User: The target is a bacterial elongation factor EFG domain-containing protein: MGAQLIEPIMHVDVFTPDDHVGDVIGDLNRRRGMIKDQMAGATGVRIKGDVPLSEMFGYIGSLRTMTSGRGQFSMEFSHYMPCPQNVAEQVIADVKEANKK

The starting nanobody, numbered sequentially: QVQLQESGGGLVQAGGSLRLSCAGSGRTSSVSAMAWFRQAPGKEREFVSSIILDDGRTVYRDSVKGRFTIARDNAANAVYLQMNSLKPEDTAVYYCAAFIRGTPLSYWGQGTQVTVSS

Backbone model:
């Protein structure tokens, strides 16, 4: 088995105080995430999104920084996502180039 | 590019244990996460467990939670899956996979057969 064009998508559930919501959403979007739900509560906001597993590298550090240590998150496996067409073409080209070496 | 090789599969009676290993080679410094998936005949490949390589945070499929443990050895570029209290339903080919930030490209091993007899 070798390279495949499949990536796991994680359901990510983030809690943050109100004043950091924008930064949390912005960071998840930068990680190729899709925001699914946002729910205000008494002590803060809960944000649910789908984020590729590979993009969760470094997330706890970023979350702590953005929320001054107040943010928390959990994640579960959600599904596989097929890659966008243009990314699939680039990945195929990279594999062909690697095979020539 | 990353090459992965699984080992540790075999035949075991229900209630038994196995430890799977996955050794990585090649450009392993770019790998951000690793995972175990499994596939039984006639079924779709399913997620078993994952680990984020920088902080060690783990995720488990509900049906294996409390029975399986994923662990990493970053110095050896390896991950392990300790499988306890095995059930016939765990019978499958187990695949190790590696994932890199910024790309949907994933790397997979050849798989190792786990067979749990009743």
């Amino acid at each position: 088995m070798g390279a495949q064009l499949i990536e796991p998508i994680m359901h990510v559930d983030v809690f943050t105080p109100d004043d950091h919501v924008g930064d949390v959403i912005g960071d998840l979007n930068r990680r190729r995430g899709m925001i699914k739900d946002q729910m205000a509560g008494a002590t803060g906001v809960r944000i649910k999104g789908d984020v590729p597993l590979s993009e969760m590298f470094g997330y706890i550090g970023s979350l702590r920084t953005m929320t001054s240590g107040r943010g928390q998150f959990s994640m579960e496996f959600s599904h596989y996502m097929p890659c966008p067409q243009n990314v699939a073409e680039q990945v195929i080209a990279d594999v062909k180039e690697a095979n020539k070496k | 590019q990353v090459q992965l090789q699984e080992s540790g599969g075999g035949l075991v009676q229900a209630g038994g244990s196995l430890r799977l290993s996955c050794a990585g080679s090649g450009r392993t410094s770019s790998v951000s996460a690793m995972a175990w998936f499994r596939q039984a005949p006639g079924k779709e490949r399913e997620f078993v467990s994952s680990i984020i390589l920088d902080d060690g945070r783990t995720v488990y499929r509900d049906s294996v939670k409390g029975r399986f443990t994923i662990a990493r050895d970053n110095a050896a570029n390896a991950v392990y899956l300790q499988m306890n209290s095995l059930k016939p339903e765990d019978t499958a080919v187990y695949y190790c996979a590696a994932f890199i930030r910024g790309t949907p490209l994933s790397y997979w091993g050849q798989g190792t057969q786990v067979t749990v007899s009743s």

All structures and binding outcomes here are computed estimates, not measurements.

The first candidate makes the binder swaps D54M and V59I. D54 touches target F57 and hydrogen-bonds to G58's backbone; V59 meets target M10, M75 and E76. Is binding more or less avid?

Expert: Far less avid, by prediction. M54 loses the hydrogen bond and I59 loses target E76, either of which may matter. The start remains the incumbent.

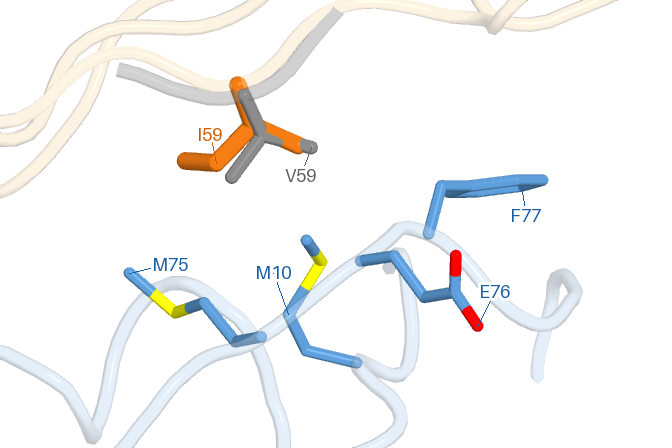
V59I (old side chain gray, new orange) beside target M10, M75, E76 and F77 (blue). Only one of the repeated predictions is pictured each time, with dashes for its possible hydrogen bonds; the discussion ignores those that don't recur across predictions.

User: Next come D54E and F99Y, where F99 rests against target P8, L53 and S54. How is binding's thermodynamic favourability affected?

Expert: It is predicted to fall. Both positions keep their partners, though binder F37 loses target P8. The added hydroxyl may suit this largely nonpolar patch poorly.

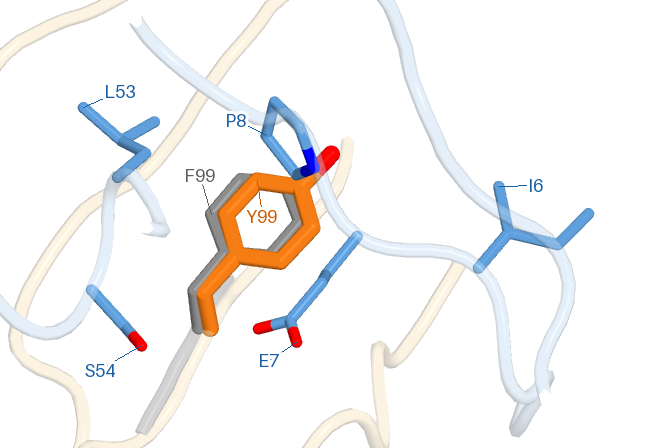
F99Y beside target P8, L53 and S54.

User: I52 touches target L53, M56 and M75; R57 touches target F73 and M75. Are I52T and R57D likely harmful?

Expert: Yes, predicted binding weakens. T52 keeps only target M56, and D57 meets target I60 instead. Shorter polar side chains probably cover this hydrophobic surface less well.

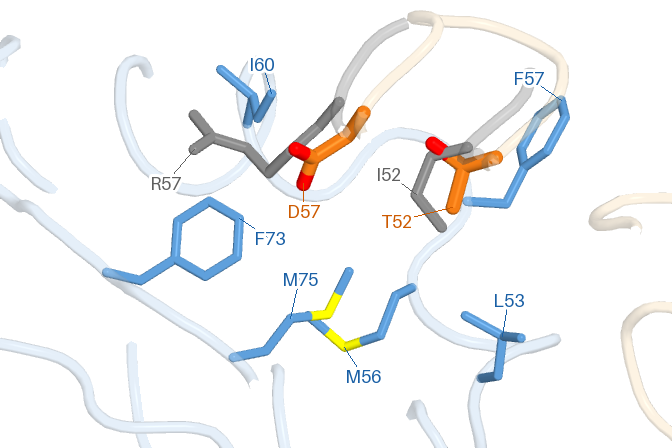
I52T and R57D near target L53, M56, I60, F73 and M75.

User: S106 hydrogen-bonds to the backbone of target Q4 and I6. Do D54I and S106T improve on the incumbent's affinity?

Expert: No, predicted affinity is far poorer. I54 cannot bond to target G58, and T106 loses the side-chain bond to target Q4, plausibly loosening both loops.

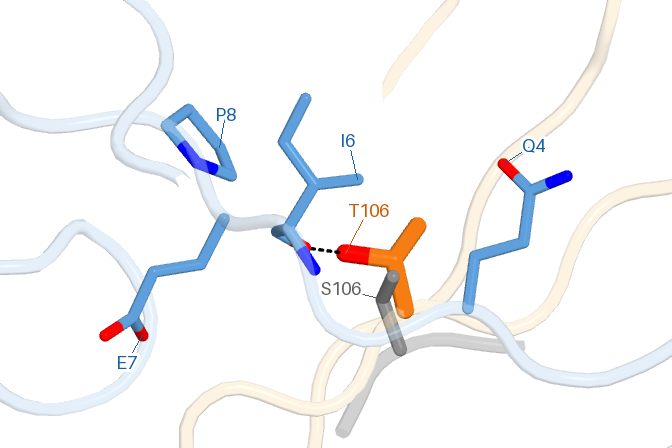
S106T beside target Q4 and I6.

User: R101 touches target F57; P104 meets target E7, C83, V87 and V91 and bonds to I6's backbone. Is binding more avid with R101W and P104Y?

Expert: Far less avid, the prediction suggests. No reliable pose emerges, so contacts cannot explain it.

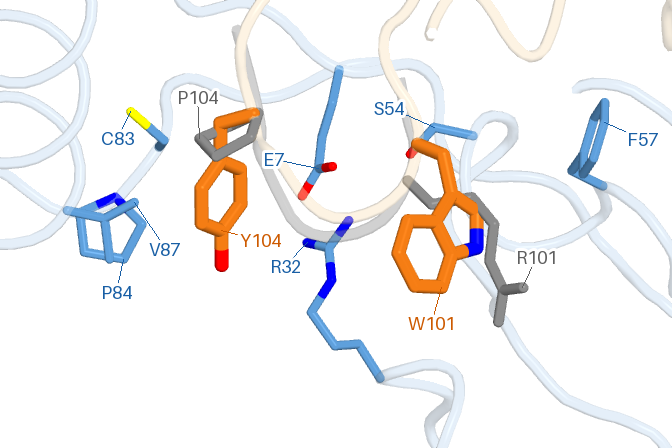
P104Y and R101W with target E7, F57, C83 and V87.

User: Binder L53 only grazes target F57. How do L53F and R101G affect favourability?

Expert: Computed favourability drops. F53 stays peripheral, G101 gives up target F57, and binder S32 loses its bond to target S54. Glycine may slacken the loop.

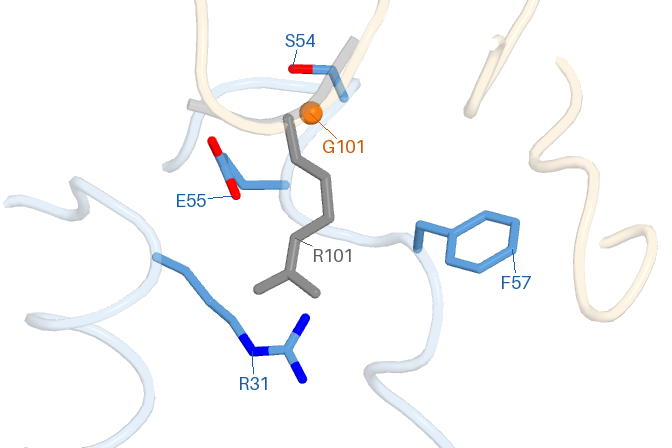
R101G beside target S54, E55 and F57.

User: Y107 lies against target A3. Are D54E and Y107F likely harmful?

Expert: No, they are predicted to be neutral, so the incumbent stays. F107 keeps target A3, suggesting the hydroxyl is dispensable. E54 lacks the bond to target G58 here, so that bond may not be essential.

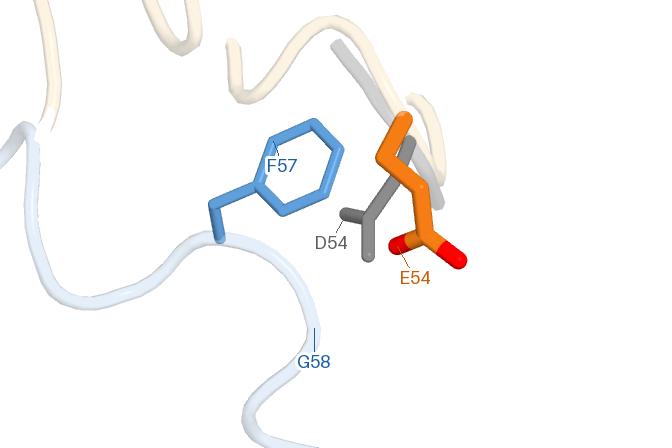
D54E beside target F57 and G58.

User: S50 touches target L53, and G102's backbone bonds to target E55. Do S50N and G102N give better affinity?

Expert: No, expected affinity is much poorer, with no dependable pose. These small residues may occupy spaces too tight for asparagine.

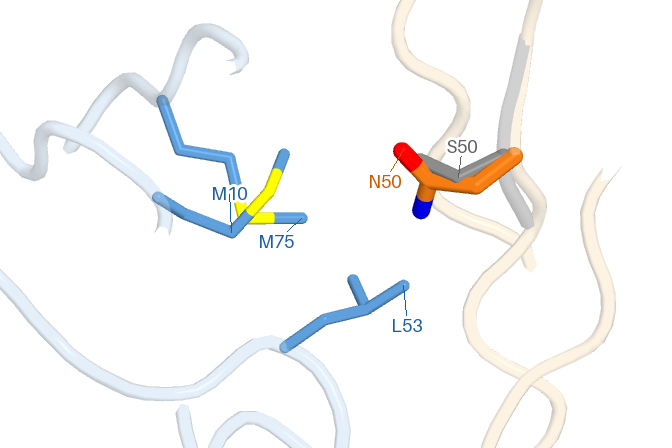
S50N, overlaid on the earlier pose, near target M10, L53 and M75.

User: A33 contacts target L53, while T103 skims target E7, R32, S54 and V91. Does a candidate with A33L and T103H bind more or less avidly?

Expert: Much less avidly, as modelled. Its placement is uncertain, so crowding by the larger side chains is only a guess.

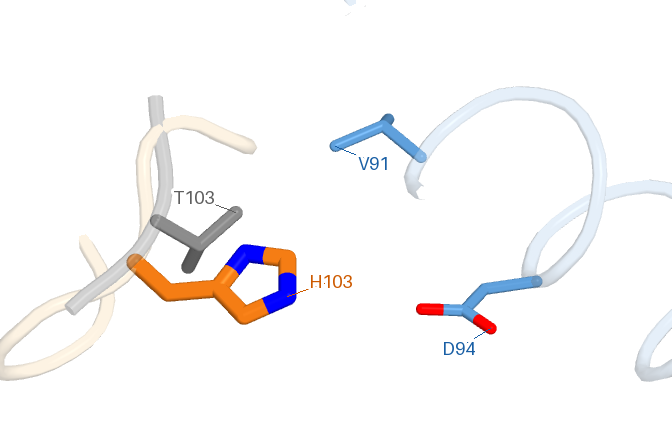
T103H, overlaid on the earlier pose, near target V91 and D94.

User: L53F returns with R101H, both at positions beside target F57. What happens to favourability?

Expert: It falls steeply in the prediction. H101 trades target F57 for hydrogen bonds to target S54 and E55. With L53F shared, histidine fares worse than glycine, which these contacts do not explain.

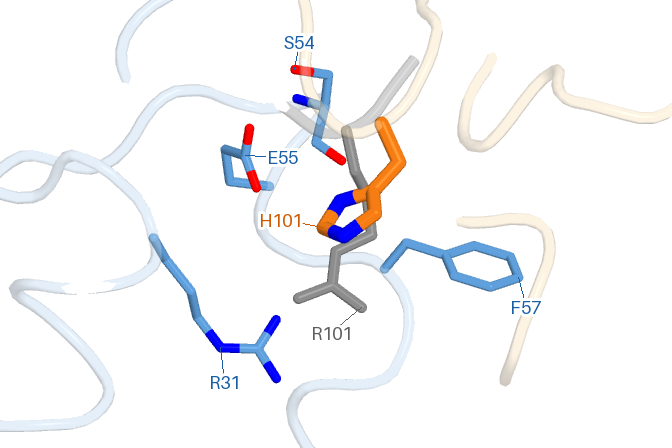
R101H beside target S54, E55 and F57.

User: S32 bonds to target S54's backbone and touches F57. Is S32H, with T103P at that lightly touching position, likely harmful?

Expert: Yes, severe harm is predicted, and the pose is unresolved. Histidine might not fit, or proline might distort CDR3.

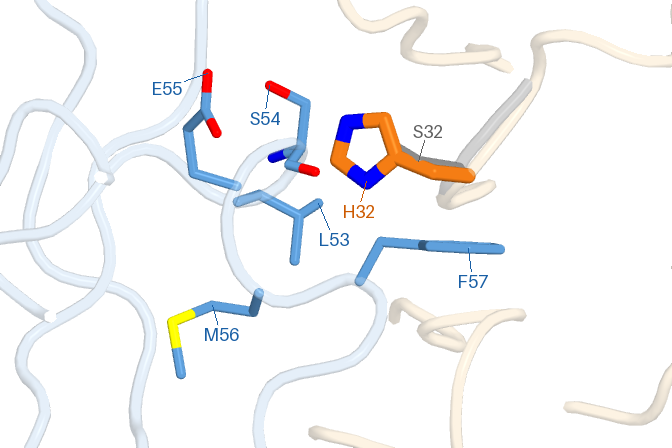
S32H, overlaid on the earlier pose, near target S54 and F57.

User: R57 and V59 both touch target M75. Do R57P and V59K raise affinity?

Expert: No, computed affinity is far lower, despite a salt bridge from K59 to target E76. K59 loses target M10 and P57 leaves target F73 and M75, so lost hydrophobic contact probably outweighs the charge pairing.

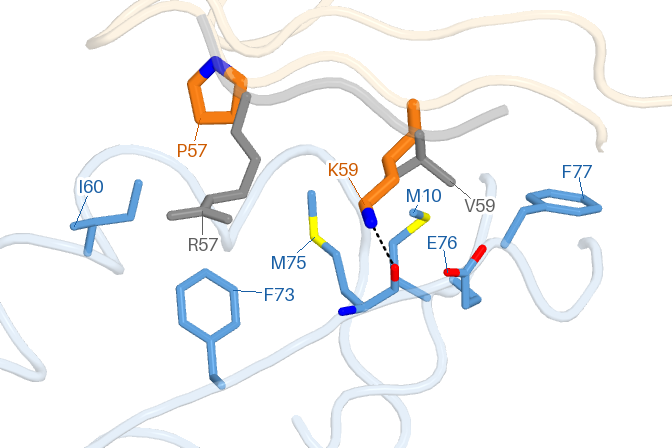
V59K and R57P near target M10, F73, M75 and E76.

User: D55 touches target I60. With D55M and another try of F99Y, is binding more or less avid?

Expert: Far less, by prediction. Both positions keep their partners, leaving the size of the drop unexplained, although binder L105 loses target V91.

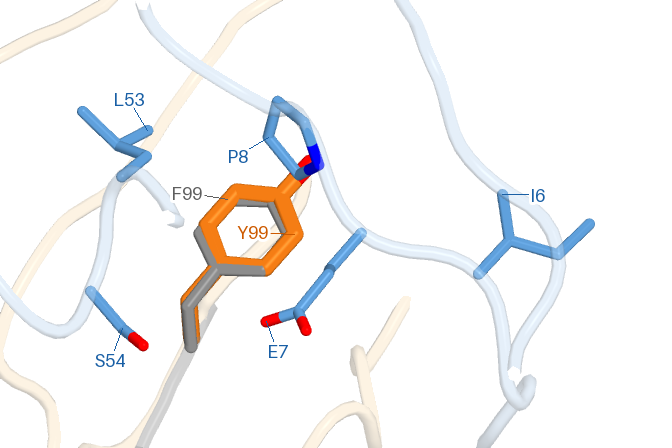
F99Y amid target I6, E7, P8, L53 and S54.

User: R57 lies on target F73 and M75, and Y107 on target A3. How do R57L and Y107H affect favourability?

Expert: Predicted favourability rises, and this candidate becomes the incumbent. L57 keeps target F73 and M75 and adds I60, while H107 only brushes target G2 and A3. Leucine plausibly suits that hydrophobic patch better than charged arginine, though neither swap is tested alone.

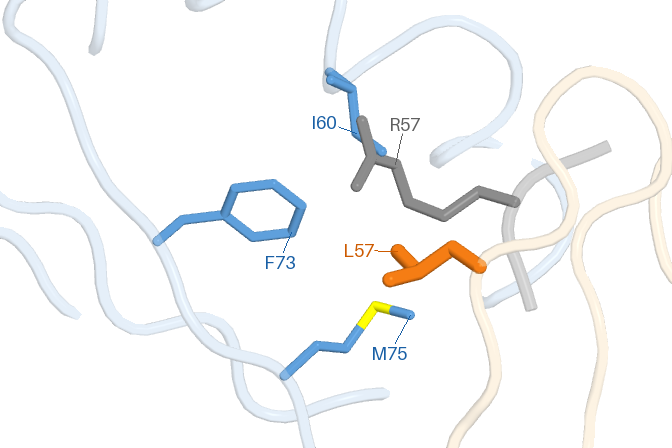
R57L beside target I60, F73 and M75.

User: In this incumbent, T103 skims target E7 and R32. Are T103S and the reversal H107Y likely harmful?

Expert: Yes, modelled binding weakens. S103's backbone bonds to target R32 and Y107 regains target A3, but binder Y95, R101 and P104 lose target M1, E55 and E7 respectively. Those losses may outweigh the gains.

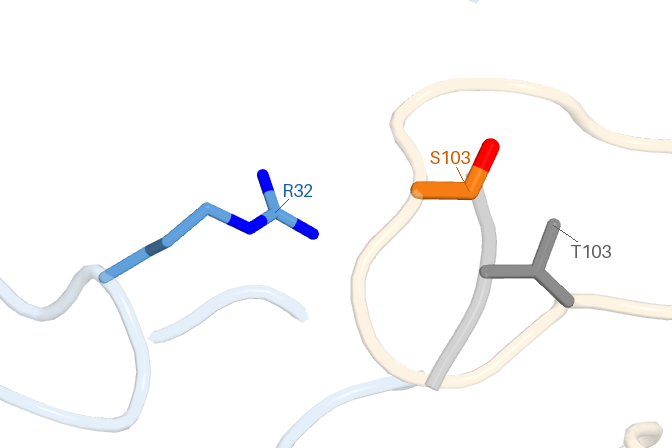
T103S beside target R32.

User: G102 bonds to target E55, and S106 to target Q4 and I6. Do G102N and S106K beat the incumbent's affinity?

Expert: No, predicted affinity is much poorer. N102 keeps its bond, but K106 loses the backbone pairing with target Q4 and the bond to I6, though it still contacts both. Lysine may disturb this close backbone fit.

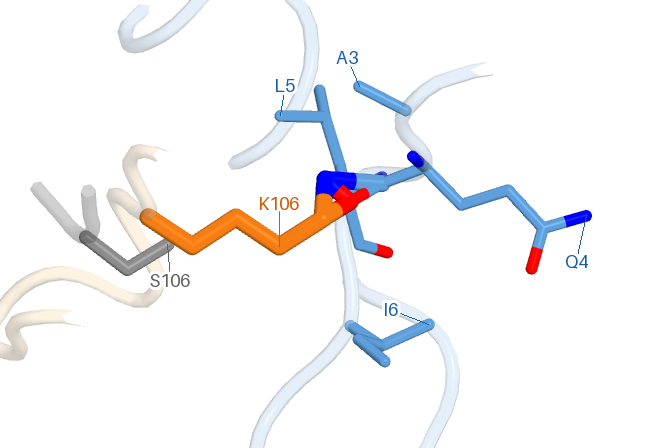
S106K beside target Q4, L5 and I6.

User: D54 still meets target F57 and G58, and V59 target M10, M75 and E76. After D54N and V59W, is binding more or less avid?

Expert: More avid, the prediction suggests, and both swaps join the incumbent. N54 preserves aspartate's contacts without its charge. W59 keeps valine's partners, reaches target F77 and hydrogen-bonds to target E76. Its broad ring probably covers the patch better, though either swap could contribute.

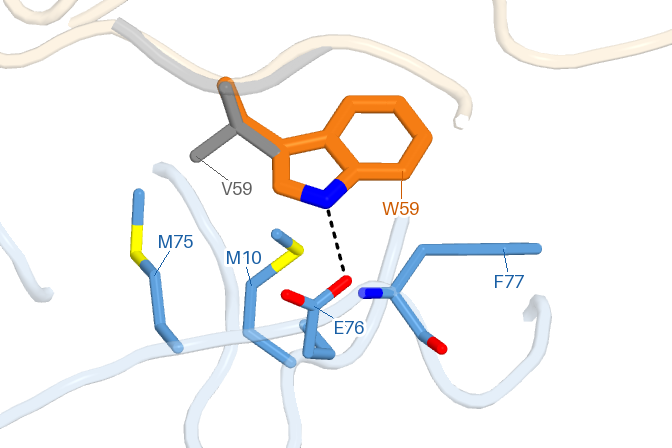
V59W, with the old binder overlaid on the new pose, near target M10, M75, E76 and F77.

User: Starting from those contacts, how do N54G and W59M affect favourability?

Expert: Computed favourability drops sharply. G54 loses the bond to target G58 and scarcely reaches F57, while M59 loses target F77 and the bond to E76. Both losses plausibly count.

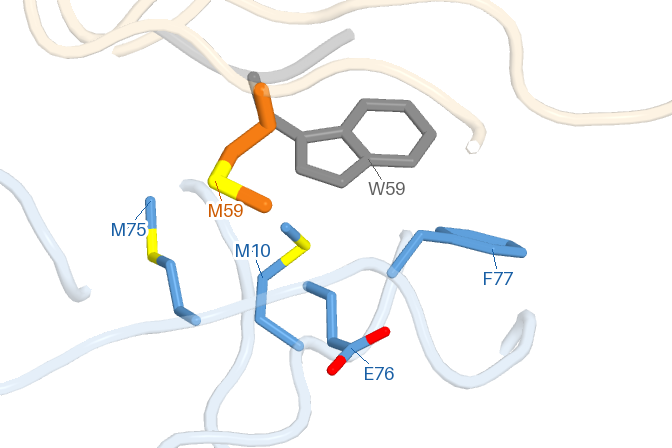
W59M beside target M10, M75, E76 and F77.

User: Which design is best overall?

Expert: The incumbent carrying D54N, R57L, V59W and Y107H, which has a confidently modelled interface and is predicted to bind better than the start: QVQLQESGGGLVQAGGSLRLSCAGSGRTSSVSAMAWFRQAPGKEREFVSSIILNDGLTWYRDSVKGRFTIARDNAANAVYLQMNSLKPEDTAVYYCAAFIRGTPLSHWGQGTQVTVSS

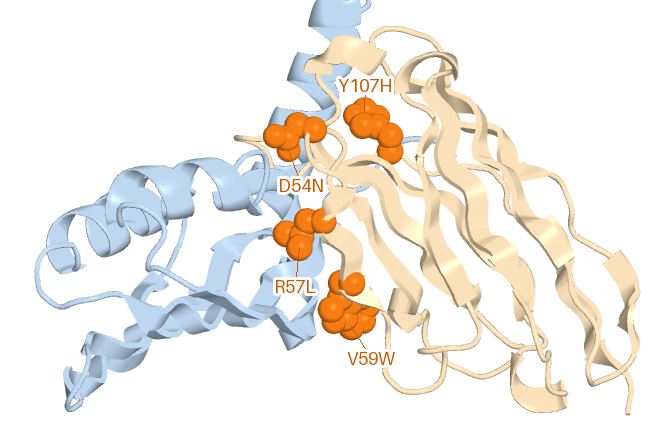
The final complex, target pale blue and binder pale orange, with changed side chains as orange spheres.

User: What does this target want from a binder?

Expert: The predictions favour hydrophobic coverage from CDR2: isoleucine at 52 against target L53 and M56, leucine at 57 against target I60, F73 and M75, and tryptophan at 59 across target M10, M75, E76 and F77. At binder 54, they favour a polar side chain, such as asparagine, beside target G58.

In CDR3, they favour keeping F99 against target P8 and L53, R101 and G102 by target E55, P104 and L105 against target L5, and S106 bonded to the backbone of target Q4 and I6.

Candidates fare poorly with more bulk at binder 32, 33, 50, 102 or 106, with tyrosine at 99, with a hydrophobic residue or glycine at 54, or with new polar bonds gained at the cost of nonpolar contact. Because the swaps come in pairs, these preferences for single positions remain inferences.